Designing a minibinder for the edge of an AsnC/Lrp domain

The edge of a beta sheet poses a double chemical problem: its backbone amides and carbonyls need hydrogen bond partners, while the greasy side chains nearby need cover from water. The target here, an AsnC/Lrp ligand binding domain-containing protein from unclassified Theionarchaea, offered such an edge beside a leucine-rich helix. All structures and binding changes were computed, with nothing measured in the lab.

Target sequence: MNYYFMLYAYILLTVRIGMLKQVLDQVKSMEEVVTAEAITGPYDMIVYVAVDGLTQLTDTLLHKIGKVDGITETLTLVAVEL

Starting minibinder, 83 residues long: DNVENLSEKELEKKIEELLDKLLKEFDSKHIKALAERIRDGMRKGISKKQYYKAYYLLAAALKMFRDHPGITPEQFRFIIKFQ

Computed backbone of the complex, before any changes:
Amino acid sequence: MNYYFMLYAYILLTVRIGMLKQVLDQVKSMEEVVTAEAITGPYDMIVYVAVDGLTQLTDTLLHKIGKVDGITETLTLVAVEL
Amino acid sequence: DNVENLSEKELEKKIEELLDKLLKEFDSKHIKALAERIRDGMRKGISKKQYYKAYYLLAAALKMFRDHPGITPEQFRFIIKFQ
Repeated sequence: MNYYFMLYAYILLTVRIGMLKQVLDQVKSMEEVVTAEAITGPYDMIVYVAVDGLTQLTDTLLHKIGKVDGITETLTLVAVEL
Repeated sequence: DNVENLSEKELEKKIEELLDKLLKEFDSKHIKALAERIRDGMRKGISKKQYYKAYYLLAAALKMFRDHPGITPEQFRFIIKFQ
């Protein structure tokens, strides 16, 4: 039996000017997304996701987040309890 | 994948092999921080379950970065908490 465990991650996003609401609405619609909020500072949005391992995180980043028009940069903070 | 029969010493060796590969293949402060955190945990003492979890996390991370050039170590930071 493989040791699978839930991963939680914060995805910090930057967004093209004028597209914040559009991106927020799209991101909030994703099954993996627990919360998403606009923020101030060097990033425009913080997205909290719950996934079943790094494979699902990869899929979410490449095939869901990565398909949203208007996202310019990402930084993913993967929280792991060992 | 069949690490369940390994001793803690054997698991530690496999973890160090994965860390060495990650550090050699990816020049990233986030990978360095991950390696430092895992090594610190092993030095302070961790359970066999924690050895297994660390092994699988590192193996999955190595596969992710090797298989997906569009996902770079600069886009990831691992935050590790030992229970």

In the starting model, binder residues 75 to 83 paired backbone to backbone with the target's strand from Thr76 to Leu82. The binder's third helix and the following loop lay against the target's Leu54, Thr58, Leu62, Val80 and Leu82. A script chose the swaps, and each mutant was compared with the parent sequence, meaning the best design up to that point.

Aspartate 1 to asparagine, set against the parent sequence, gave a predicted tie. Neither residue made lasting contact with the target from this terminal loop, which probably explains why the charge mattered little. Asp1 stayed.

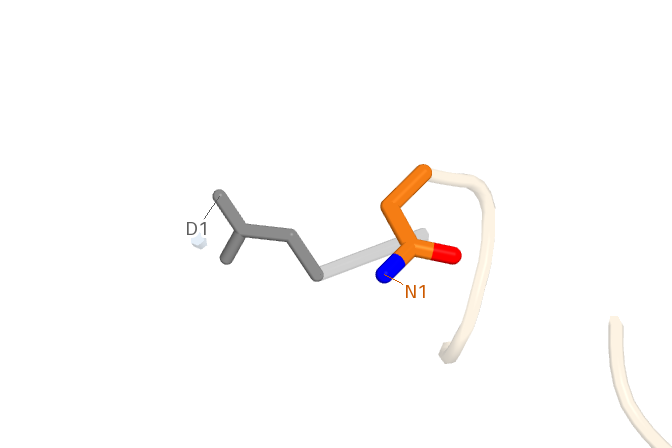
Aspartate 1 to asparagine, with the old side chain in gray and the new in orange; target residues, blue in close-ups, are too distant to appear here. Dashes in these pictures mark polar contacts in a single prediction; the text goes by what most predictions agree on, which may be fewer bonds.

Grafting alanine 60 to glutamate and isoleucine 80 to valine onto the parent sequence improved its predicted grip. On the third helix, Glu60 kept alanine's contact with target Leu54 and added a hydrogen bond to that residue's backbone. On the strand, the shorter valine still met target Leu82 but no longer target Val80, and binder Phe76 lost touch with target Leu57. The hydrogen bond may have outweighed the lost packing, though neither swap was tested alone. Both were carried forward.

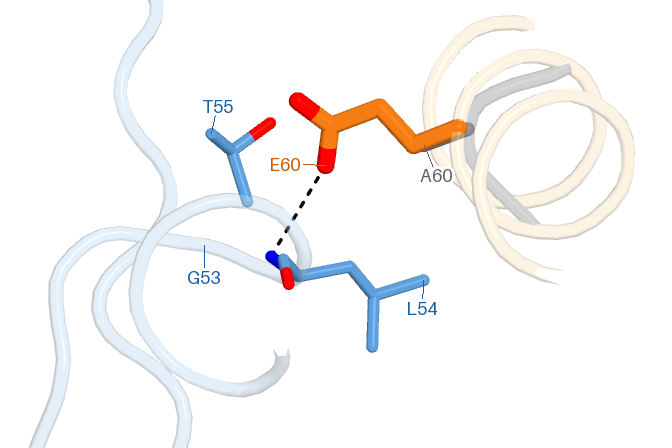
Alanine 60 to glutamate, beside target Gly53, Leu54 and Thr55.

For glutamate 60 to alanine with methionine 64 to leucine, the computed binding outlook was strongly negative, and both swaps were dropped. The hydrogen bond to target Leu54 vanished, while binder Phe76 regained target Leu57. One helical turn along, Leu64 touched target Leu54 and Thr58 just as methionine had. The missing bond, a poorer fit of branched leucine, or both could have been responsible.

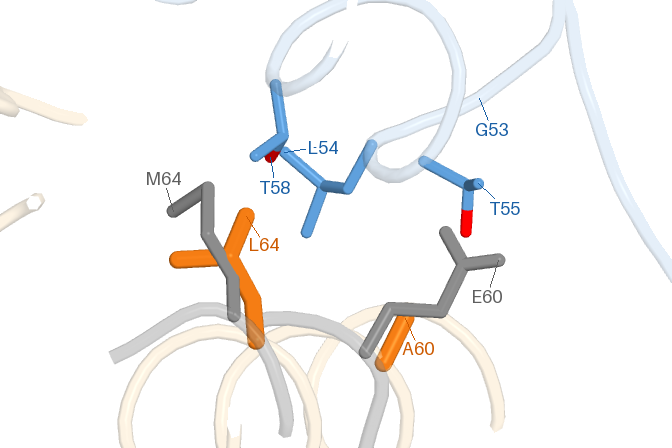
Glutamate 60 to alanine and methionine 64 to leucine, with target Gly53, Leu54, Thr55 and Thr58.

Lysine 81 to arginine came out level with the parent sequence in predicted binding. This strand position kept its backbone bonds to target Val80 and Leu82, arginine added a salt bridge to target Glu81, and binder Leu57 reached target Leu54. Salt bridges compete with water, so this one may have been worth little. Lys81 remained.

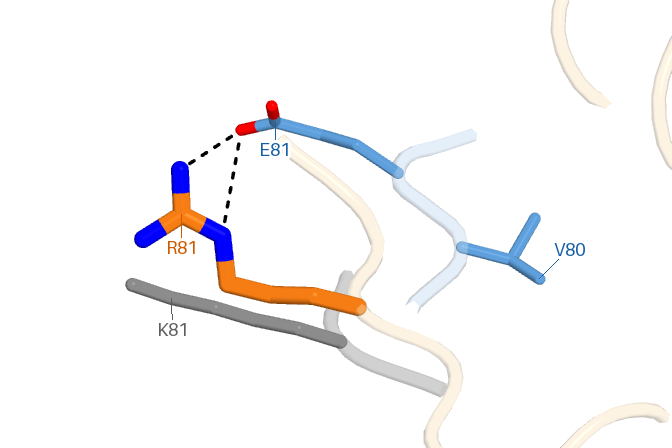
Lysine 81 to arginine, next to target Val80 and Glu81.

Introducing tyrosine 56 to threonine and phenylalanine 82 to isoleucine left the modelled grip about the same, so neither was kept. Thr56 grazed target Tyr4 from the third helix, where tyrosine had made no stable contact, and Ile82 took over the strand's packing against target Leu82. Binder Leu57 and Lys81 picked up target Leu54 and Glu81 respectively, while binder Gln83 lost its backbone bond to target Leu82. These shifts may have cancelled out.

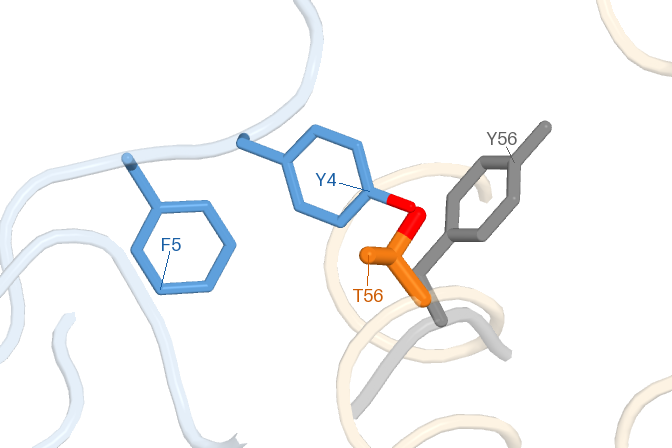
Tyrosine 56 to threonine, near target Tyr4 and Phe5.

The binding forecast for glutamate 74 to tyrosine with lysine 81 to tryptophan was negative. Loop position 74 only brushed target Leu75 either way. Trp81 preserved the backbone pairing and spread over target Ala79, Val80 and Glu81, so the mutant ranked lower despite touching more. The contacts did not explain this, and the parent sequence stood.

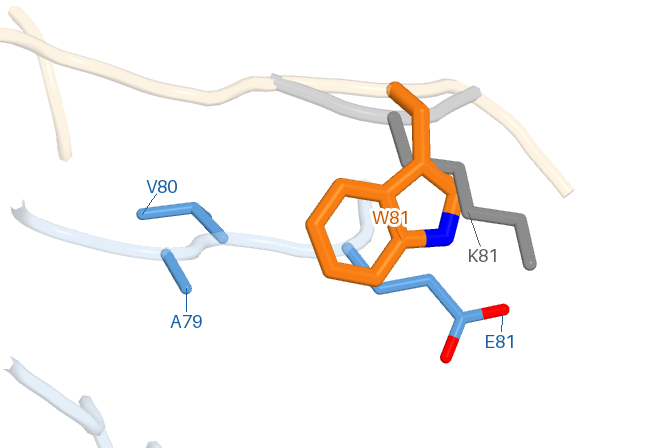
Lysine 81 to tryptophan, with target Ala79, Val80 and Glu81.

When alanine 61 to leucine plus glutamine 75 to phenylalanine faced the parent sequence, the predicted advantage stayed with the parent. Leu61 pressed from the third helix against target Leu54, which alanine had hardly reached, but binder Phe78 lost its contact with that same leucine. In the loop, Phe75 retained the backbone bond to target Thr76. Leu61 may have crowded out a useful neighbor, though losing glutamine could also have mattered.

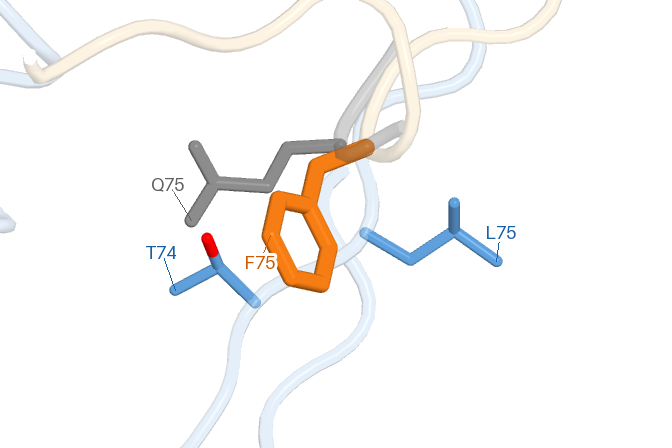
Glutamine 75 to phenylalanine, beside target Thr74 and Leu75.

Putting glutamate 74 to phenylalanine and glutamine 75 to serine into the parent sequence loosened its predicted hold, and the pair was set aside. The loop kept its glancing contact with target Leu75 and its backbone bond to target Thr76, and binder Phe76 gained target Leu57. Nothing in these contacts accounted for the decline.

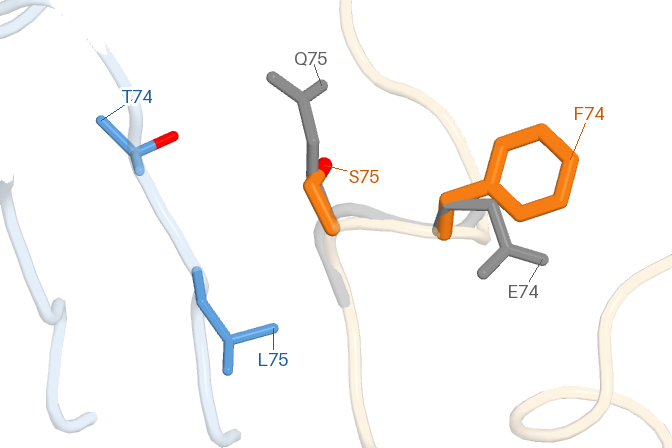
Glutamine 75 to serine and glutamate 74 to phenylalanine, near target Thr74 and Leu75.

With glutamate 4 to tyrosine and glutamine 83 to leucine, the expected effect on binding was sharply negative. In loops near opposite ends of the binder, Glu4 had skimmed target Tyr3 and Gln83 had shared a backbone bond with target Leu82. The mutant could not be placed reliably on the target, leaving its contacts and the cause unknown. It was discarded.

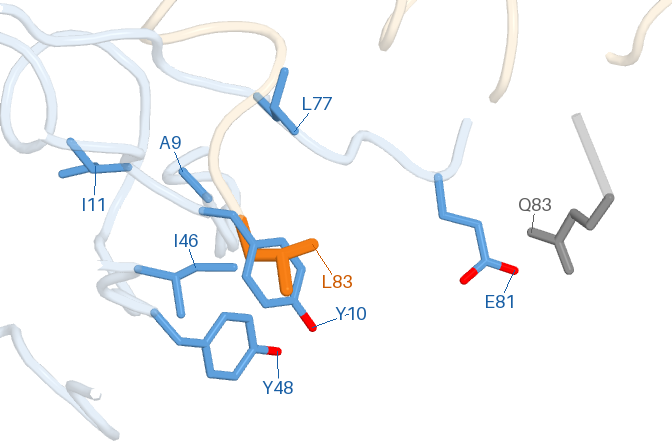
Glutamine 83 to leucine, overlaid on the parent's pose, with target Ala9, Tyr10, Ile11, Ile46, Tyr48, Leu77 and Glu81.

Phenylalanine 82 to tyrosine versus the parent sequence was a draw in computed binding. Both rings rested against target Leu82 from the end of the binder's strand, suggesting that nonpolar contact was what counted and the hydroxyl added little. Phe82 was retained.

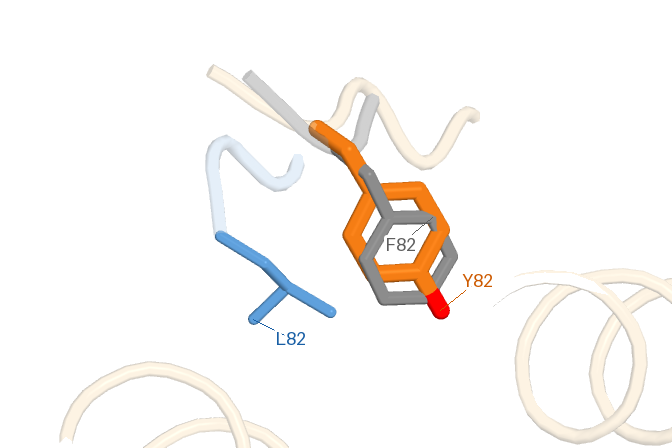
Phenylalanine 82 to tyrosine, against target Leu82.

Swapping glutamine 75 to proline weakened the modelled grip, so glutamine stayed. The backbone bond to target Thr76 survived, which is possible because proline still has a carbonyl to offer. The contacts gave no explanation, although proline's ring may have restricted the loop where it entered the strand.

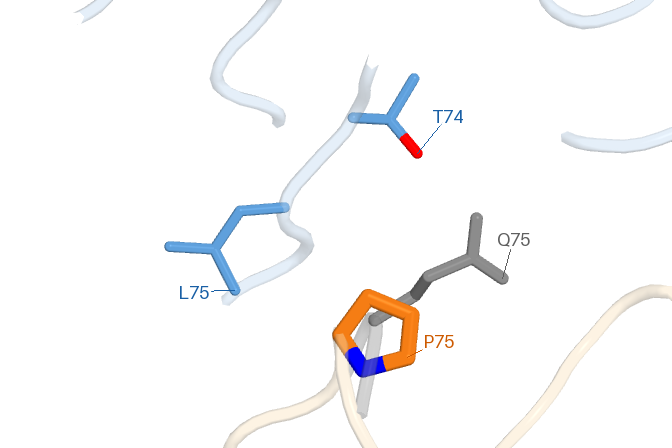
Glutamine 75 to proline, alongside target Thr74 and Leu75.

The predicted outlook for leucine 57 to lysine with phenylalanine 82 to isoleucine was much poorer, and the mutant was rejected. Binder Leu57 had covered target Val80 from the third helix, and Phe82 had met target Leu82, but no trustworthy pose emerged after the swaps. Since Ile82 had appeared in an earlier tie, the likelier cause was placing a charged lysine against a greasy patch, though that swap was never isolated.

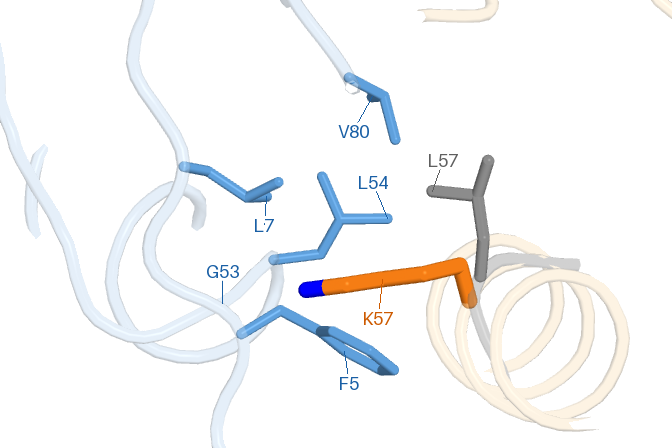
Leucine 57 to lysine, overlaid on the parent's pose, with target Phe5, Leu7, Gly53, Leu54 and Val80.

Alanine 54 to leucine, matched against the parent sequence, gave the mutant a large predicted advantage. Alanine had scarcely reached target Leu82 from the third helix, whereas leucine settled against it. Binder Gln83 also gained packing there, and binder Phe76 added the target's Leu54 and Leu57. The longer nonpolar side chain probably filled a gap and shielded target Leu82 from water. This mutant became the parent sequence.

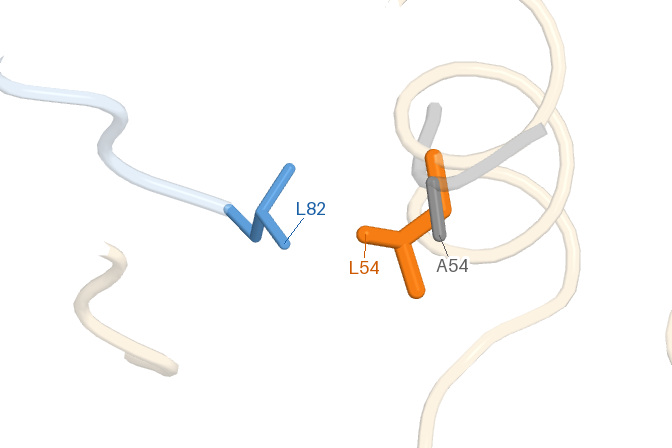
Alanine 54 to leucine on the binder, beside target Leu82.

Grafting on glutamate 60 to glycine and phenylalanine 76 to valine tightened the predicted grip. Gly60 gave up the hydrogen bond and only grazed target Leu54. At the start of the strand, Phe76 had touched target Leu54, Leu57, Leu61, Thr76 and Val78, of which valine kept only Thr76. These losses did not explain the gain; perhaps smaller residues let the chains settle differently, or valine's preference for strands helped. Both swaps entered the parent sequence.

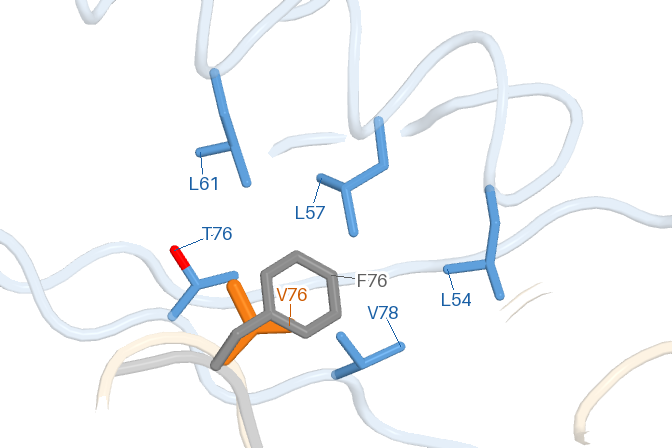
Phenylalanine 76 to valine, with target Leu54, Leu57, Leu61, Thr76 and Val78.

For glutamine 75 to lysine with lysine 81 to asparagine, the computed outlook was neutral, and neither was adopted. Both positions held their backbone bonds, and Lys75 added a salt bridge to target Glu73. As with arginine at binder position 81, an extra charge pair came with no clear benefit.

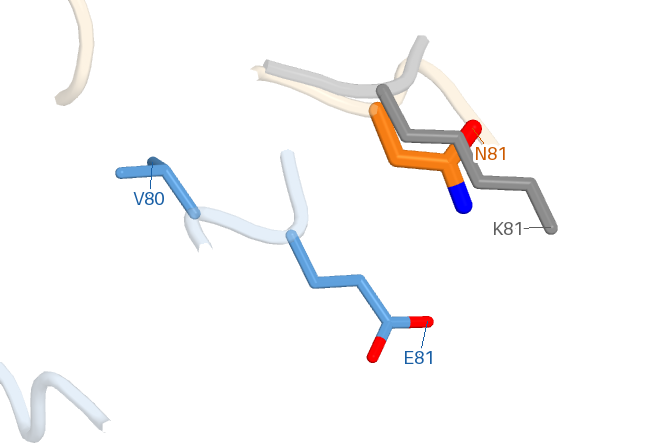
Lysine 81 to asparagine, near target Val80 and Glu81.

Tyrosine 56 to asparagine plus arginine 77 to glutamine tied in predicted binding with the parent sequence, which was kept. Asn56 lay against target Tyr3, as tyrosine by then did. On the strand, Gln77 reproduced arginine's packing with target Leu75 and Leu77 and its backbone bonds to target Thr76 and Val78, so the positive charge appeared dispensable.

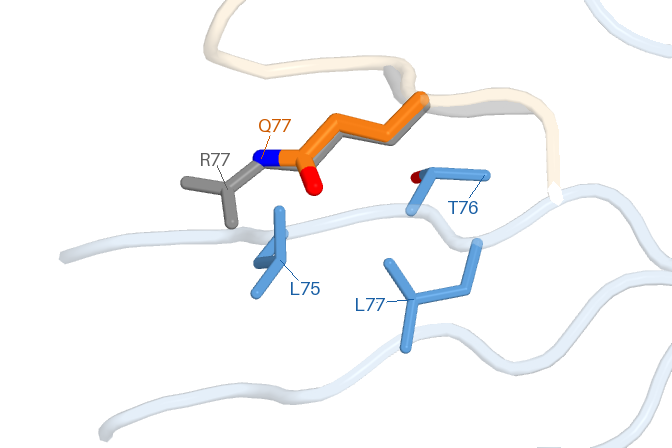
Arginine 77 to glutamine, across from target Leu75, Thr76 and Leu77.

Adding arginine 77 to phenylalanine and lysine 81 to aspartate loosened the expected grip, and the parent sequence went unchanged. Phe77 made the same contacts as arginine. Asp81 maintained the backbone pairing but brought a negative charge close to target Glu81. Repulsion was a plausible cause, since neutral asparagine had been tolerated there, but a cost from Phe77 could not be excluded.

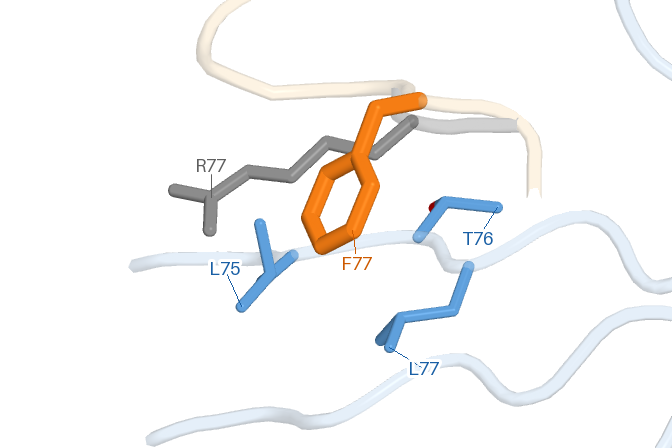
Arginine 77 to phenylalanine, with target Leu75, Thr76 and Leu77.

The best design overall differed from the start by alanine 54 to leucine, alanine 60 to glycine, phenylalanine 76 to valine and isoleucine 80 to valine. It ranked far higher in predicted binding, with a confidently modelled interface.

Final sequence: DNVENLSEKELEKKIEELLDKLLKEFDSKHIKALAERIRDGMRKGISKKQYYKLYYLLAGALKMFRDHPGITPEQVRFIVKFQ

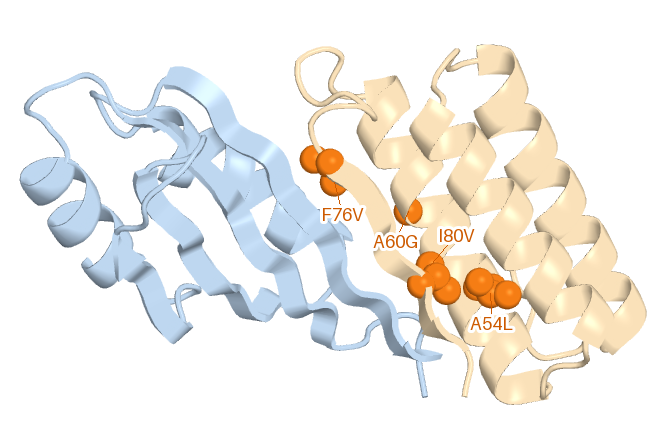
The whole final complex, with the target in pale blue, the binder in pale orange and the side chains that differ from the start as orange spheres.

Taken together, the predictions favored a binder whose residues 75 to 83 paired with the target's backbone from Thr76 to Leu82, with nonpolar cover alongside. The clearest preference was for leucine over alanine at binder position 54, which joined the binder's Gln50, Lys53, Val80, Phe82 and Gln83 around target Leu82. Binder Leu57 covered target Val80, Phe78 met target Leu54 and Val78, Ile79 met target Leu77, and His68 and Ile71 lay over target Thr58 and Leu62. Glycine at binder position 60 and valine at 76 were favored as a pair. Position 82 accepted other bulky side chains, and 77 and 81 tolerated positive or neutral polar ones.

The predictions argued against proline at binder position 75. Less certainly, because the swaps came in pairs, they disfavored lysine at 57, aspartate or tryptophan at 81, aromatic rings at 74, 75 or 77, serine at 75, leucine at 61 or 64, and tyrosine at 4 combined with leucine at 83. Extra salt bridges brought no evident gain, and more contact did not reliably mean better predicted binding.